# Fitting a minibinder to a Methanomicrobium universal stress protein

The surface this binder covers is a stretch of exposed β-sheet with helices alongside, where hydrophobic patches lie among charged side chains. It belongs to a universal stress protein from Methanomicrobium, and the binder is a helical protein of 90 residues.

Target sequence: MYRVILVCLDGSPIAEKAFRVAVEEAKLHNAVLHAVYVIQAKSAPMTGNPTGMVSTDPNVLTNIYAADGEKTLKRAKDLANEEGIDTICHAVYGDPRREIINISKEIDADLIVLGTKGKSNLEKFLIGSVSSAVVSHGDRTTLVVK

Starting binder: MEELLKKEELTFDEAVEVAEEQRRLVKEYTRKFPSLSPEERRRYMELMDRALEILFRSAKNFVQEAIRYVFTNGLDFDELMKKYGPYRRQ

Here is the predicted structure of the unmutated complex.
């Protein structure tokens, strides 16, 4: 049924649960598994003032982009490898509501898998908005993991 | 692309080239997956993974430059990272 599966990661426990569901779906359907981590600049401190900057430490922002996304994708890849499933990893910058839909079209995904809740405390209020937007504005079958 | 993957870090133009080729390989692999042998799958995965790794390693230099620019000029960080972050063409 499914040949190309896209799962959305944000480092939260619910996203990891969604990832494990996506791995099982990939095994069942012998599907290609893609994982995407969307890097959001608005979670960075520098978007909160009239000059556009609140952070003065470049190493903090570098860690946000290099460490969080890379760690999350590597952990996901390791988990899938334990199940014999290869994972194609994507790290993209932007609004997850838009970028998840964009990648799903680019790879022609048959199934999008994502969690209902957010990842970090700073983004808890965005939990429903990402899954809601993908379901409402995407044109692909979507599995929302609770 | 193999020569670029041997470098410790990339220039921005080199990173764009690697990112474009990595995206091309991702689409090719996804389309061909049912017909690929295990050996072919390993070769694709190795190349795509090495490309992503060097892009992550290189990105912090470009992020630091973008942050310095935004800090000085007050631009929207979202807009700037569309140009410099994850090596996507506009």
């Amino acid at each position: 049924m499914y040949r190309v599966i896209l799962v959305c990661l944000d480092g939260s426990p619910i996203a990891e649960k969604a990832f494990r569901v996506a791995v099982e779906e990939a095994k069942l359907h012998n599907a290609v598994l893609h994982a995407v981590y969307v890097i959001q600049a608005k979670s960075a401190p520098m978007t909160g003032n009239p000059t556009g900057m609140v952070s003065t430490d470049p190493n903090v922002l570098t860690n946000i982009y290099a460490a969080d996304g890379e760690k999350t994708l590597k952990r996901a890849k390791d988990l899938a490898n334990e199940e014999g499933i290869d994972t194609i990893c994507h790290a993209v910058y932007g609004d997850p509501r838009r970028e998840i839909i964009n990648i799903s079209k680019e790879i022609d995904a048959d199934l999008i898998v994502l969690g209902t809740k957010g990842k970090s405390n700073l983004e808890k209020f965005l939990i429903g908005s990402v899954s809601s937007a993908v379901v409402s504005h995407g044109d692909r079958t979507t599995l929302v993991v609770k | 692309m193999e020569e670029l993957l041997k470098k410790e870090e990339l220039t921005f133009d080199e990173a764009v080239e690697v990112a474009e080729e990595q995206r091309r390989l991702v689409k090719e692999y996804t389309r061909k997956f049912p017909s690929l042998s295990p050996e072919e799958r390993r070769r694709y995965m190795e190349l795509m993974d090495r490309a992503l790794e060097i892009l992550f390693r290189s990105a912090k230099n470009f992020v630091q430059e973008a942050i310095r620019y935004v800090f000085t000029n007050g631009l929207d960080f979202d807009e700037l990272m569309k140009k410099y972050g994850p090596y996507r063409r506009q």

Nothing here is measured in a lab: every structure and every outcome comes from a computer prediction. Each candidate is made from the template, the best design so far, and compared with it. Target residues are always marked as such, and all others are the binder's.

## 1. p.Phe56Leu/p.Phe77Glu/p.Met81Ile

Phe56, in helix 3, rests on target Glu70, Leu73 and Ala91. In helix 5, Phe77 has no lasting contact and Met81 grazes target Tyr93. How does this candidate stack up against the template on predicted binding?

Roughly level, so the template stays. In a shifted pose, Leu56 keeps only target Glu70, while Ile81 settles against target Tyr93. Losses and gains may cancel.

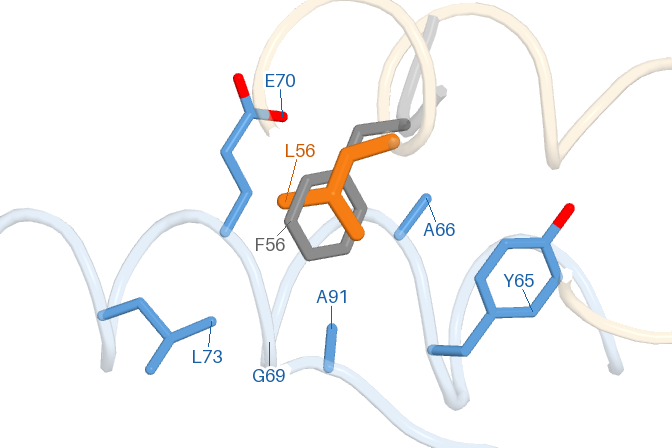
p.Phe56Leu near target Glu70, Leu73 and Ala91, with the old side chain gray, the new one orange and target residues blue. Each close-up shows one of several predicted models, with close polar atoms joined by dashes; the text goes by what most predictions agree on, which may be fewer bonds.

## 2. p.Thr30Ile/p.Phe56Leu/p.Lys60Pro

Thr30, in helix 2, touches target Val4 and hydrogen-bonds to target His34. Phe56 lies against target Leu73 and its neighbours, while Lys60 has no regular partner. Is this candidate predicted to retain less affinity?

Yes, far less. No reliable pose emerges, so there are no contacts to interpret. Leu56 is tolerated in candidate 1, which casts suspicion on the lost Thr30 hydroxyl or on proline disturbing helix 3.

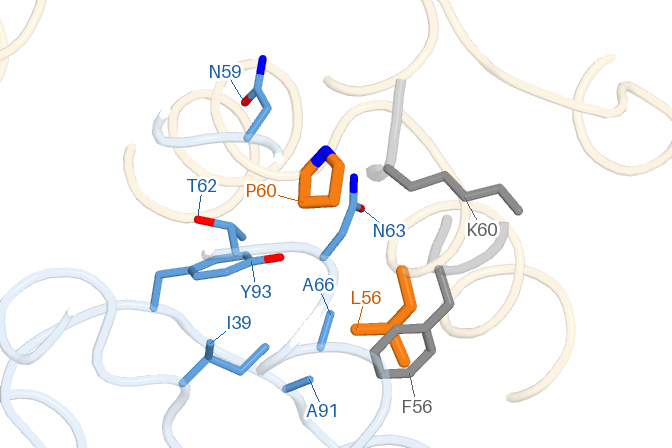
p.Phe56Leu and p.Lys60Pro, with target Asn63, Ala66 and Ala91.

## 3. p.Phe33Tyr/p.Met81Glu

Phe33, in helix 2, leans on target Ala31 and Val32, and Met81 brushes target Tyr93. Does this candidate gain or lose predicted affinity?

It gains, and becomes the template. Tyr33 keeps target Val32, and Glu81 makes no lasting contact. The pose shifts, and Gln64 now hydrogen-bonds to target Asn59 and Tyr93. This reseating may explain the gain, though neither mutation can be credited alone.

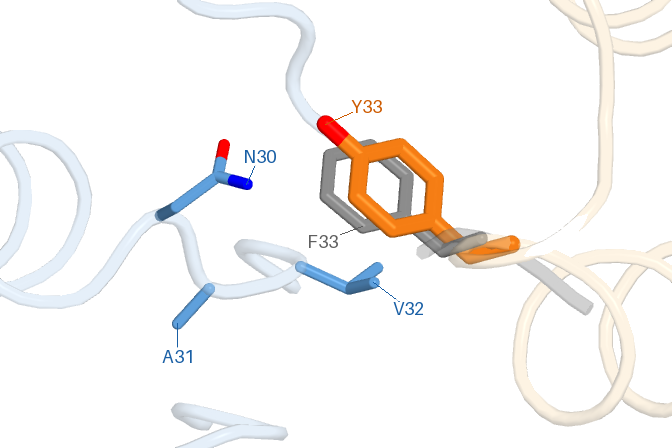
p.Phe33Tyr beside target Asn30, Ala31 and Val32.

## 4. p.Ile67Trp/p.Phe71His

Ile67, in helix 4, touches target Thr62. The loop residue Phe71 nestles against target Ile39, Ala91 and Val92 and forms a backbone-to-backbone hydrogen bond with target Tyr93. Can these mutations be regarded as beneficial for engaging the target?

No, they are predicted to be very detrimental. The binder moves, and neither new residue holds a contact. Polar histidine probably suits the hydrophobic patch poorly, and tryptophan may be too bulky at 67.

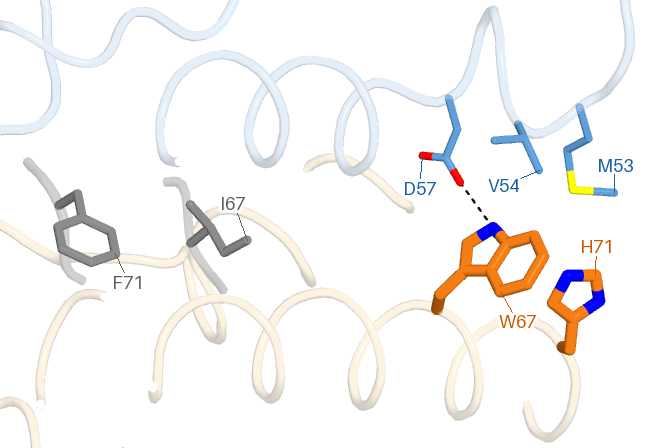
p.Phe71His and p.Ile67Trp, with the old binder laid onto the new pose, near target Met53, Val54 and Asp57.

## 5. p.Lys27Arg/p.Phe56Tyr/p.Lys60Arg

Lys27, in helix 2, just reaches target Glu106, and Lys60 skims target Asn63 and Glu70. Phe56 covers target Gly69, Glu70, Leu73 and Ala91. Is this candidate a weaker or stronger partner?

Much weaker, the prediction suggests. Arg27 forms a salt bridge with target Glu106 and Arg60 with target Glu70, but the pose shifts and Tyr56 keeps only that Glu70. Its hydroxyl may fit poorly in a largely nonpolar site, and the new charge pairs do not rescue the design.

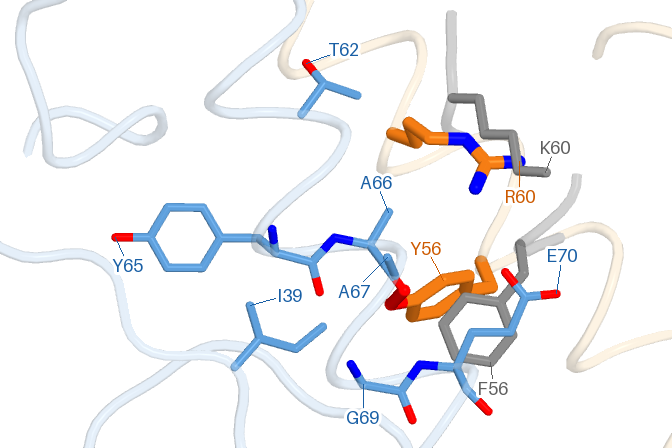
p.Phe56Tyr and p.Lys60Arg, with target Ala66, Gly69 and Glu70.

## 6. p.Gln22Glu/p.Phe56Asn

Gln22, in helix 2, grazes target Cys89, and Phe56 fills the patch around target Leu73. Where does this candidate stand against the template on modelled binding?

Far behind it. The binder adopts a different pose, with Glu22 still grazing target Cys89 and Asn56 disengaged. A small amide probably cannot supply the hydrophobic surface that phenylalanine, or even leucine, offers.

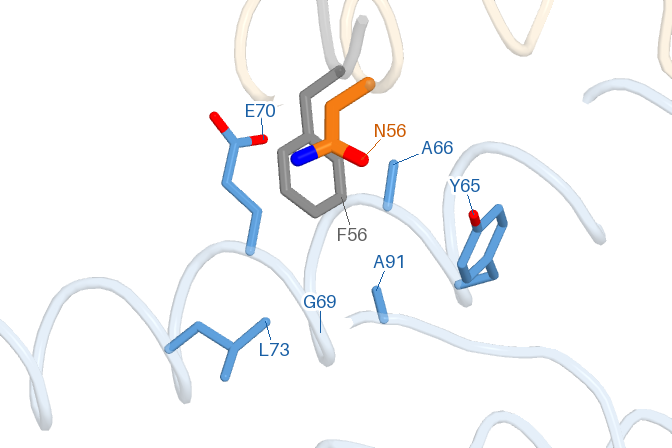
p.Phe56Asn, with target Glu70, Leu73 and Ala91.

## 7. p.Lys27Ala/p.Ala59Gln/p.Phe71Tyr

Lys27 and Ala59 lightly touch target Glu106 and Asn63, respectively, while Phe71 sits against target Ile39, Ala91 and Val92. Is this candidate expected to retain less affinity?

Yes, much less. Gln59 reaches target Ala66, but Ala27 and Tyr71 lack contacts in the shifted pose, and Gln64 loses its hydrogen bonds to target Asn59 and Tyr93. The site at 71 may have no room for an added hydroxyl.

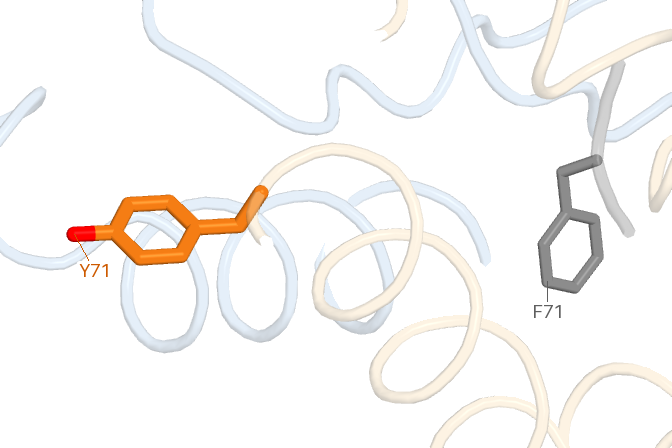
p.Phe71Tyr, with the old binder laid onto the new pose and no target residue near enough to draw.

## 8. p.Met45Ser/p.Phe62Glu

Met45, in helix 3, lies across target Lys77, Asp86 and Thr87, and the loop residue Phe62 brushes target Asn63. Is affinity predicted to rise or fall?

It falls sharply. Ser45 hydrogen-bonds to target Lys77 and Asp86, and Glu62 has no steady partner. Exposed hydrogen bonds compete with water and may not replace methionine's packing. Losing Phe62 could also unsettle the nearby segment, where Gln64, Ile67 and Phe71 all shed contacts.

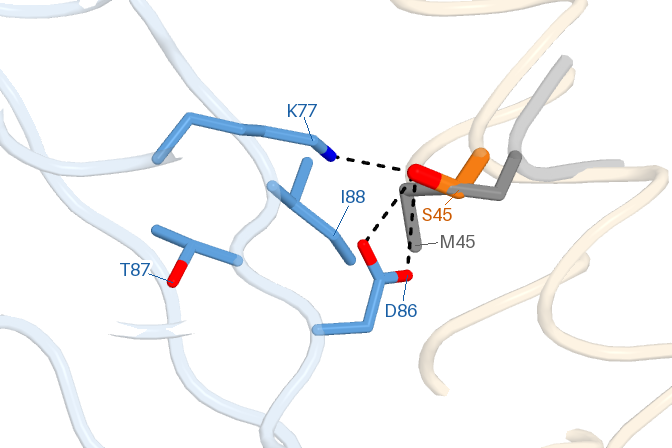
p.Met45Ser among target Lys77, Asp86, Thr87 and Ile88.

## 9. p.Gln22Arg/p.Lys82Arg/p.Tyr84Glu

Gln22 only just meets target Cys89, while Lys82 and Tyr84, in helix 5, have no lasting target contact. Do these mutations benefit engagement of the target?

Yes, they are predicted to, and this becomes the template. Arg22 hydrogen-bonds to the backbone of target Cys89, and Met45 and Met48 close onto target Ile88. Arginine's reach plausibly suits that exposed strand, although Arg82 and Glu84, still without contacts, could help indirectly.

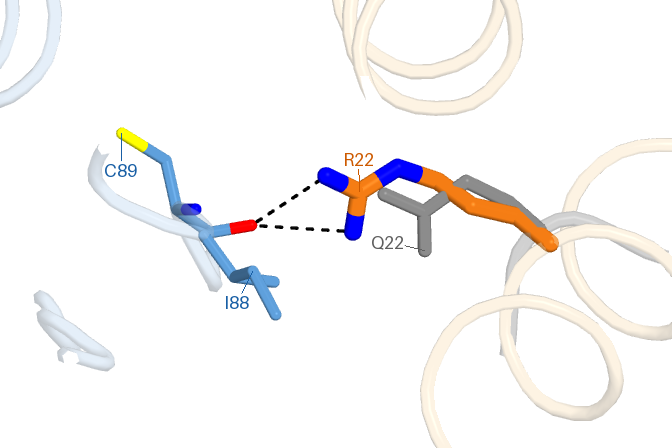
p.Gln22Arg beside target Ile88 and Cys89.

## 10. p.Arg22Tyr/p.Val63Asp/p.Phe71Leu

Arg22 bonds to the backbone of target Cys89, Val63 rests on target Asn59 from a loop, and Phe71 occupies the patch by target Ile39. Does this candidate make a weaker or stronger partner?

Far weaker, by prediction. Tyr22 preserves the hydrogen bond, but Asp63 and Leu71 only skim their predecessors' partners. Leucine is hydrophobic yet apparently too small here, and a charge at 63 may add to the cost.

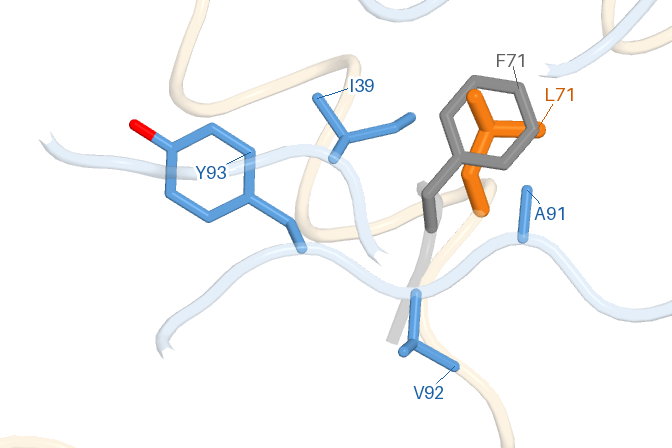
p.Phe71Leu, with target Ile39, Ala91, Val92 and Tyr93.

## 11. p.Leu52Tyr/p.Phe71Trp/p.Asp76Asn

Leu52, in helix 3, touches target Cys89, and Phe71 lies along target Ala91 and Val92. Asp76, in helix 5, forms a salt bridge with target Arg98 and a hydrogen bond with target Asn102. How does this candidate compare on computed binding?

It trails the template. Tyr52 keeps target Cys89, but the pose shifts and Trp71 and Asn76 disengage. Tryptophan may overfill its site, and neutral asparagine cannot form the salt bridge.

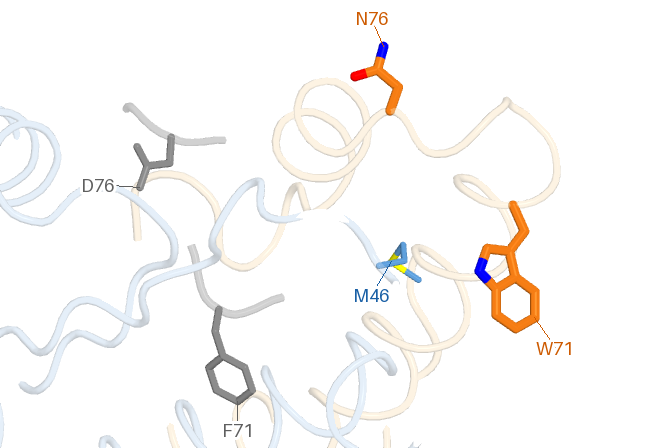
p.Phe71Trp and p.Asp76Asn, with the old binder laid onto the new pose, near target Met46.

## 12. p.Phe56Asp/p.Gln64Leu/p.Glu79Tyr

Phe56 covers the patch at target Leu73. Gln64, in helix 4, hydrogen-bonds to target Asn59, Thr62 and Tyr93, and Glu79, in helix 5, pairs with target Arg98. Does this candidate retain less predicted affinity?

Yes, far less. The binder moves, and none of the new residues holds a contact. Each plausibly mismatches its site: Asp56 brings negative charge toward target Glu70, Leu64 has no polar tip, and Tyr79 lacks the charge for a salt bridge.

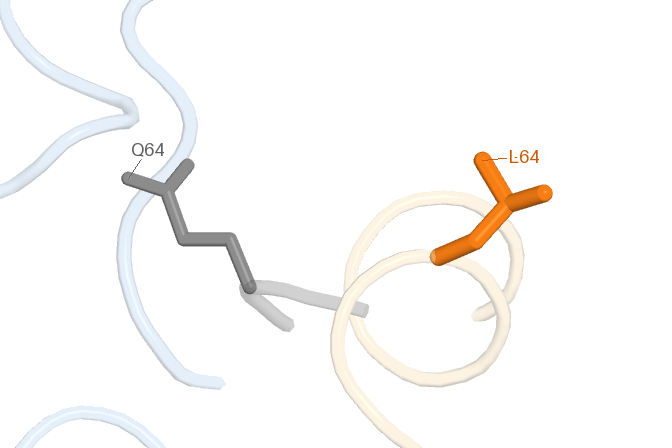
p.Gln64Leu, with the old binder laid onto the new pose and no target residue within drawing range.

## 13. p.Gln64Lys/p.Arg68Ile/p.Phe71Trp

Gln64, its helix 4 neighbour Arg68, and Phe71 all engage target Tyr93. Does this candidate gain or lose modelled affinity?

It loses affinity. In a shifted pose, Lys64 merely brushes target Asn59, and Ile68 and Trp71 make no steady contact. Altering this whole cluster probably loosens its hold around the tyrosine.

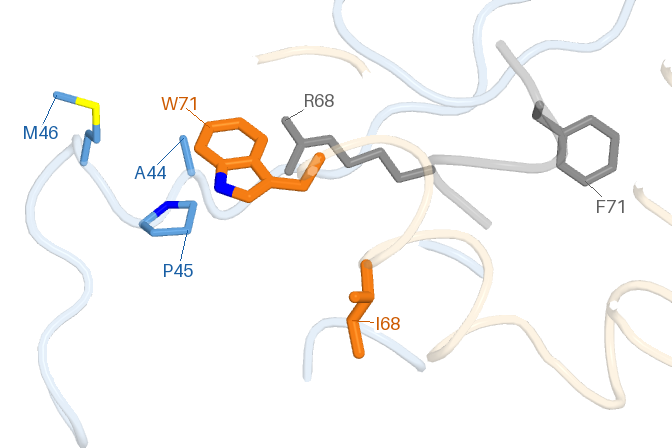
p.Phe71Trp and p.Arg68Ile, with the old binder laid onto the new pose, near target Ala44, Pro45 and Met46.

## 14. p.Gln64Glu/p.Arg68Tyr

Gln64 hydrogen-bonds to target Asn59, Thr62 and Tyr93, and Arg68 leans on that same tyrosine. Can this pair of mutations be considered beneficial?

No, it is predicted to be inconsequential, and the template stays. Glu64 keeps the bonds to target Asn59 and Tyr93, and Tyr68 takes over arginine's packing. Glutamate shares glutamine's shape and accepts hydrogen bonds, which likely preserves the arrangement.

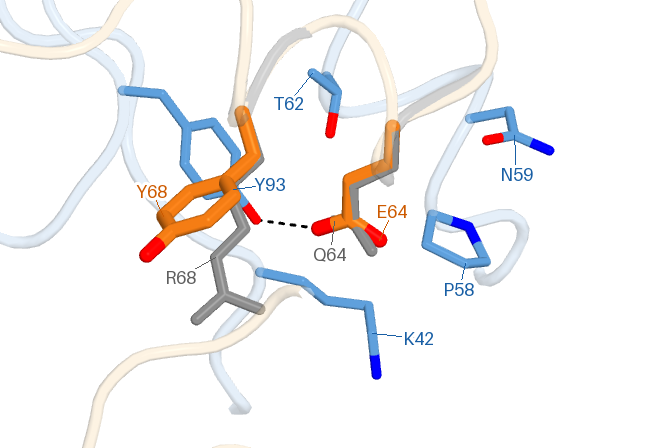
p.Gln64Glu and p.Arg68Tyr, with target Asn59, Thr62 and Tyr93.

## 15. p.Arg68His/p.Phe71His

Arg68 rests on target Tyr93, while Phe71 binds its backbone and lies against target Ile39, Ala91 and Val92. Is this candidate a weaker or stronger partner?

Weaker, it appears from the model. The pose shifts and neither histidine stays in contact. As in candidate 4, a smaller, polar ring seems a poor substitute at 71, though His68 may share the blame.

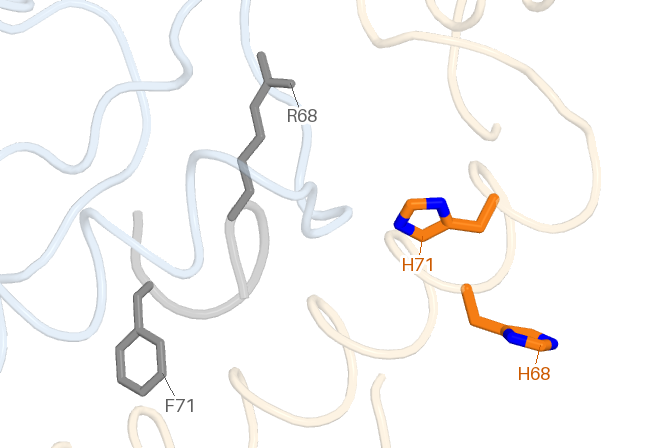
p.Phe71His and p.Arg68His, with the old binder laid onto the new pose and no target residue close enough to show.

## 16. p.Leu52Ala/p.Glu79Ser

Leu52 sits against target Cys89, and Glu79 forms a salt bridge with target Arg98. How does this candidate stack up on predicted binding?

Far behind the template. Both contacts vanish and the binder shifts. The short side chains presumably cannot reach their partners, but the costs of the two mutations cannot be separated.

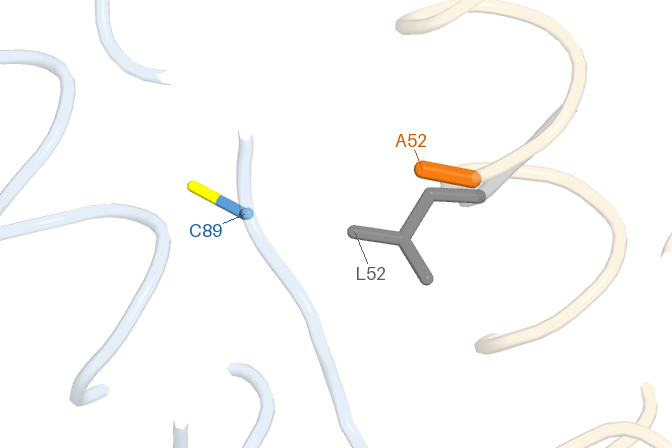
p.Leu52Ala opposite target Cys89.

## 17. p.Tyr33Lys/p.Leu47Lys/p.Lys60Pro

Tyr33 rests on target Val32. In helix 3, Leu47 has no regular target partner and Lys60 skims target Asn63 and Glu70. Is this candidate expected to retain less affinity?

Yes, it retains less. Lys33 still touches target Val32, Lys47 stays unengaged, and Pro60 grazes target Asn63. Nearby, Val63 loses target Asn59 and Gln64 loses target Thr62, so proline may distort the end of helix 3.

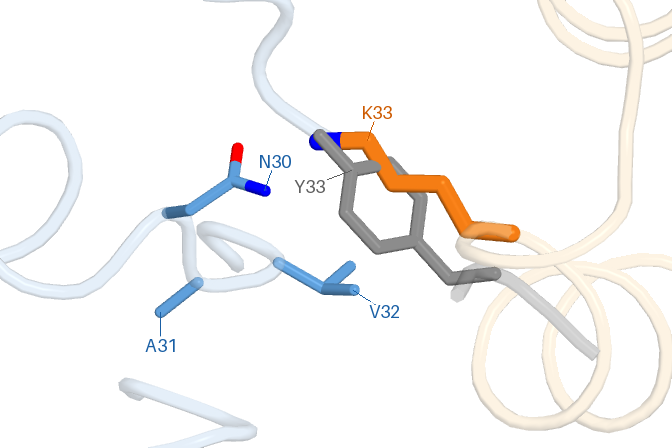
p.Tyr33Lys beside target Asn30, Ala31 and Val32.

## What this target wants

The best design is candidate 9, which carries p.Gln22Arg/p.Phe33Tyr/p.Met81Glu/p.Lys82Arg/p.Tyr84Glu. It is predicted to bind far better than the starting design, with a confidently modelled interface.

Its sequence: MEELLKKEELTFDEAVEVAEERRRLVKEYTRKYPSLSPEERRRYMELMDRALEILFRSAKNFVQEAIRYVFTNGLDFDELERKEGPYRRQ

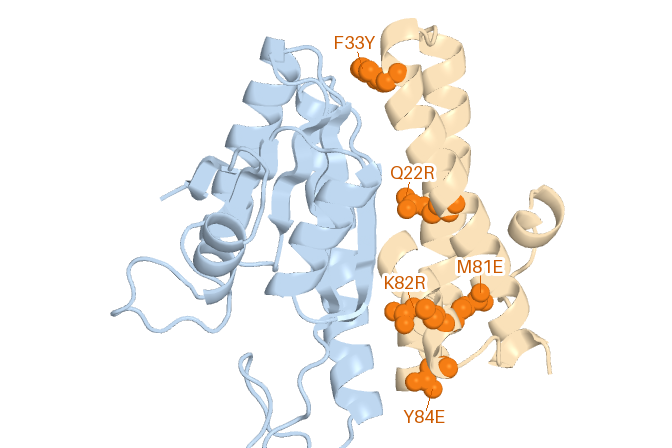
The whole complex, with the target pale blue, the binder pale orange and side chains that differ from the start as orange spheres.

Because every candidate combines mutations, preferences at single positions are inferences. The predictions favor a hydrophobic band across the target's sheet: Val26, Tyr29, Met45 and Met48 around target Ile88, Tyr33 on target Val32, Leu52 on target Cys89, and phenylalanines at 56 and 71. Position 71 looks especially selective, since every candidate with histidine, tyrosine, leucine or tryptophan there falls behind. Position 56 accepts leucine in the starting design, but candidates with tyrosine, asparagine or aspartate fare badly.

Around that band, the predictions favor polar groups with well-placed partners. Arg22 reaches the backbone of target Cys89, Thr30 bonds to target His34, and the acidic Asp76 and Glu79 face target Arg98. Target Tyr93 suits glutamine or glutamate at 64, together with arginine or tyrosine at 68.

They disfavor shortening the side chains at 45 and 52, removing the acids at 76 and 79, putting proline at 60, and giving up hydrophobic packing for exposed hydrogen bonds or salt bridges.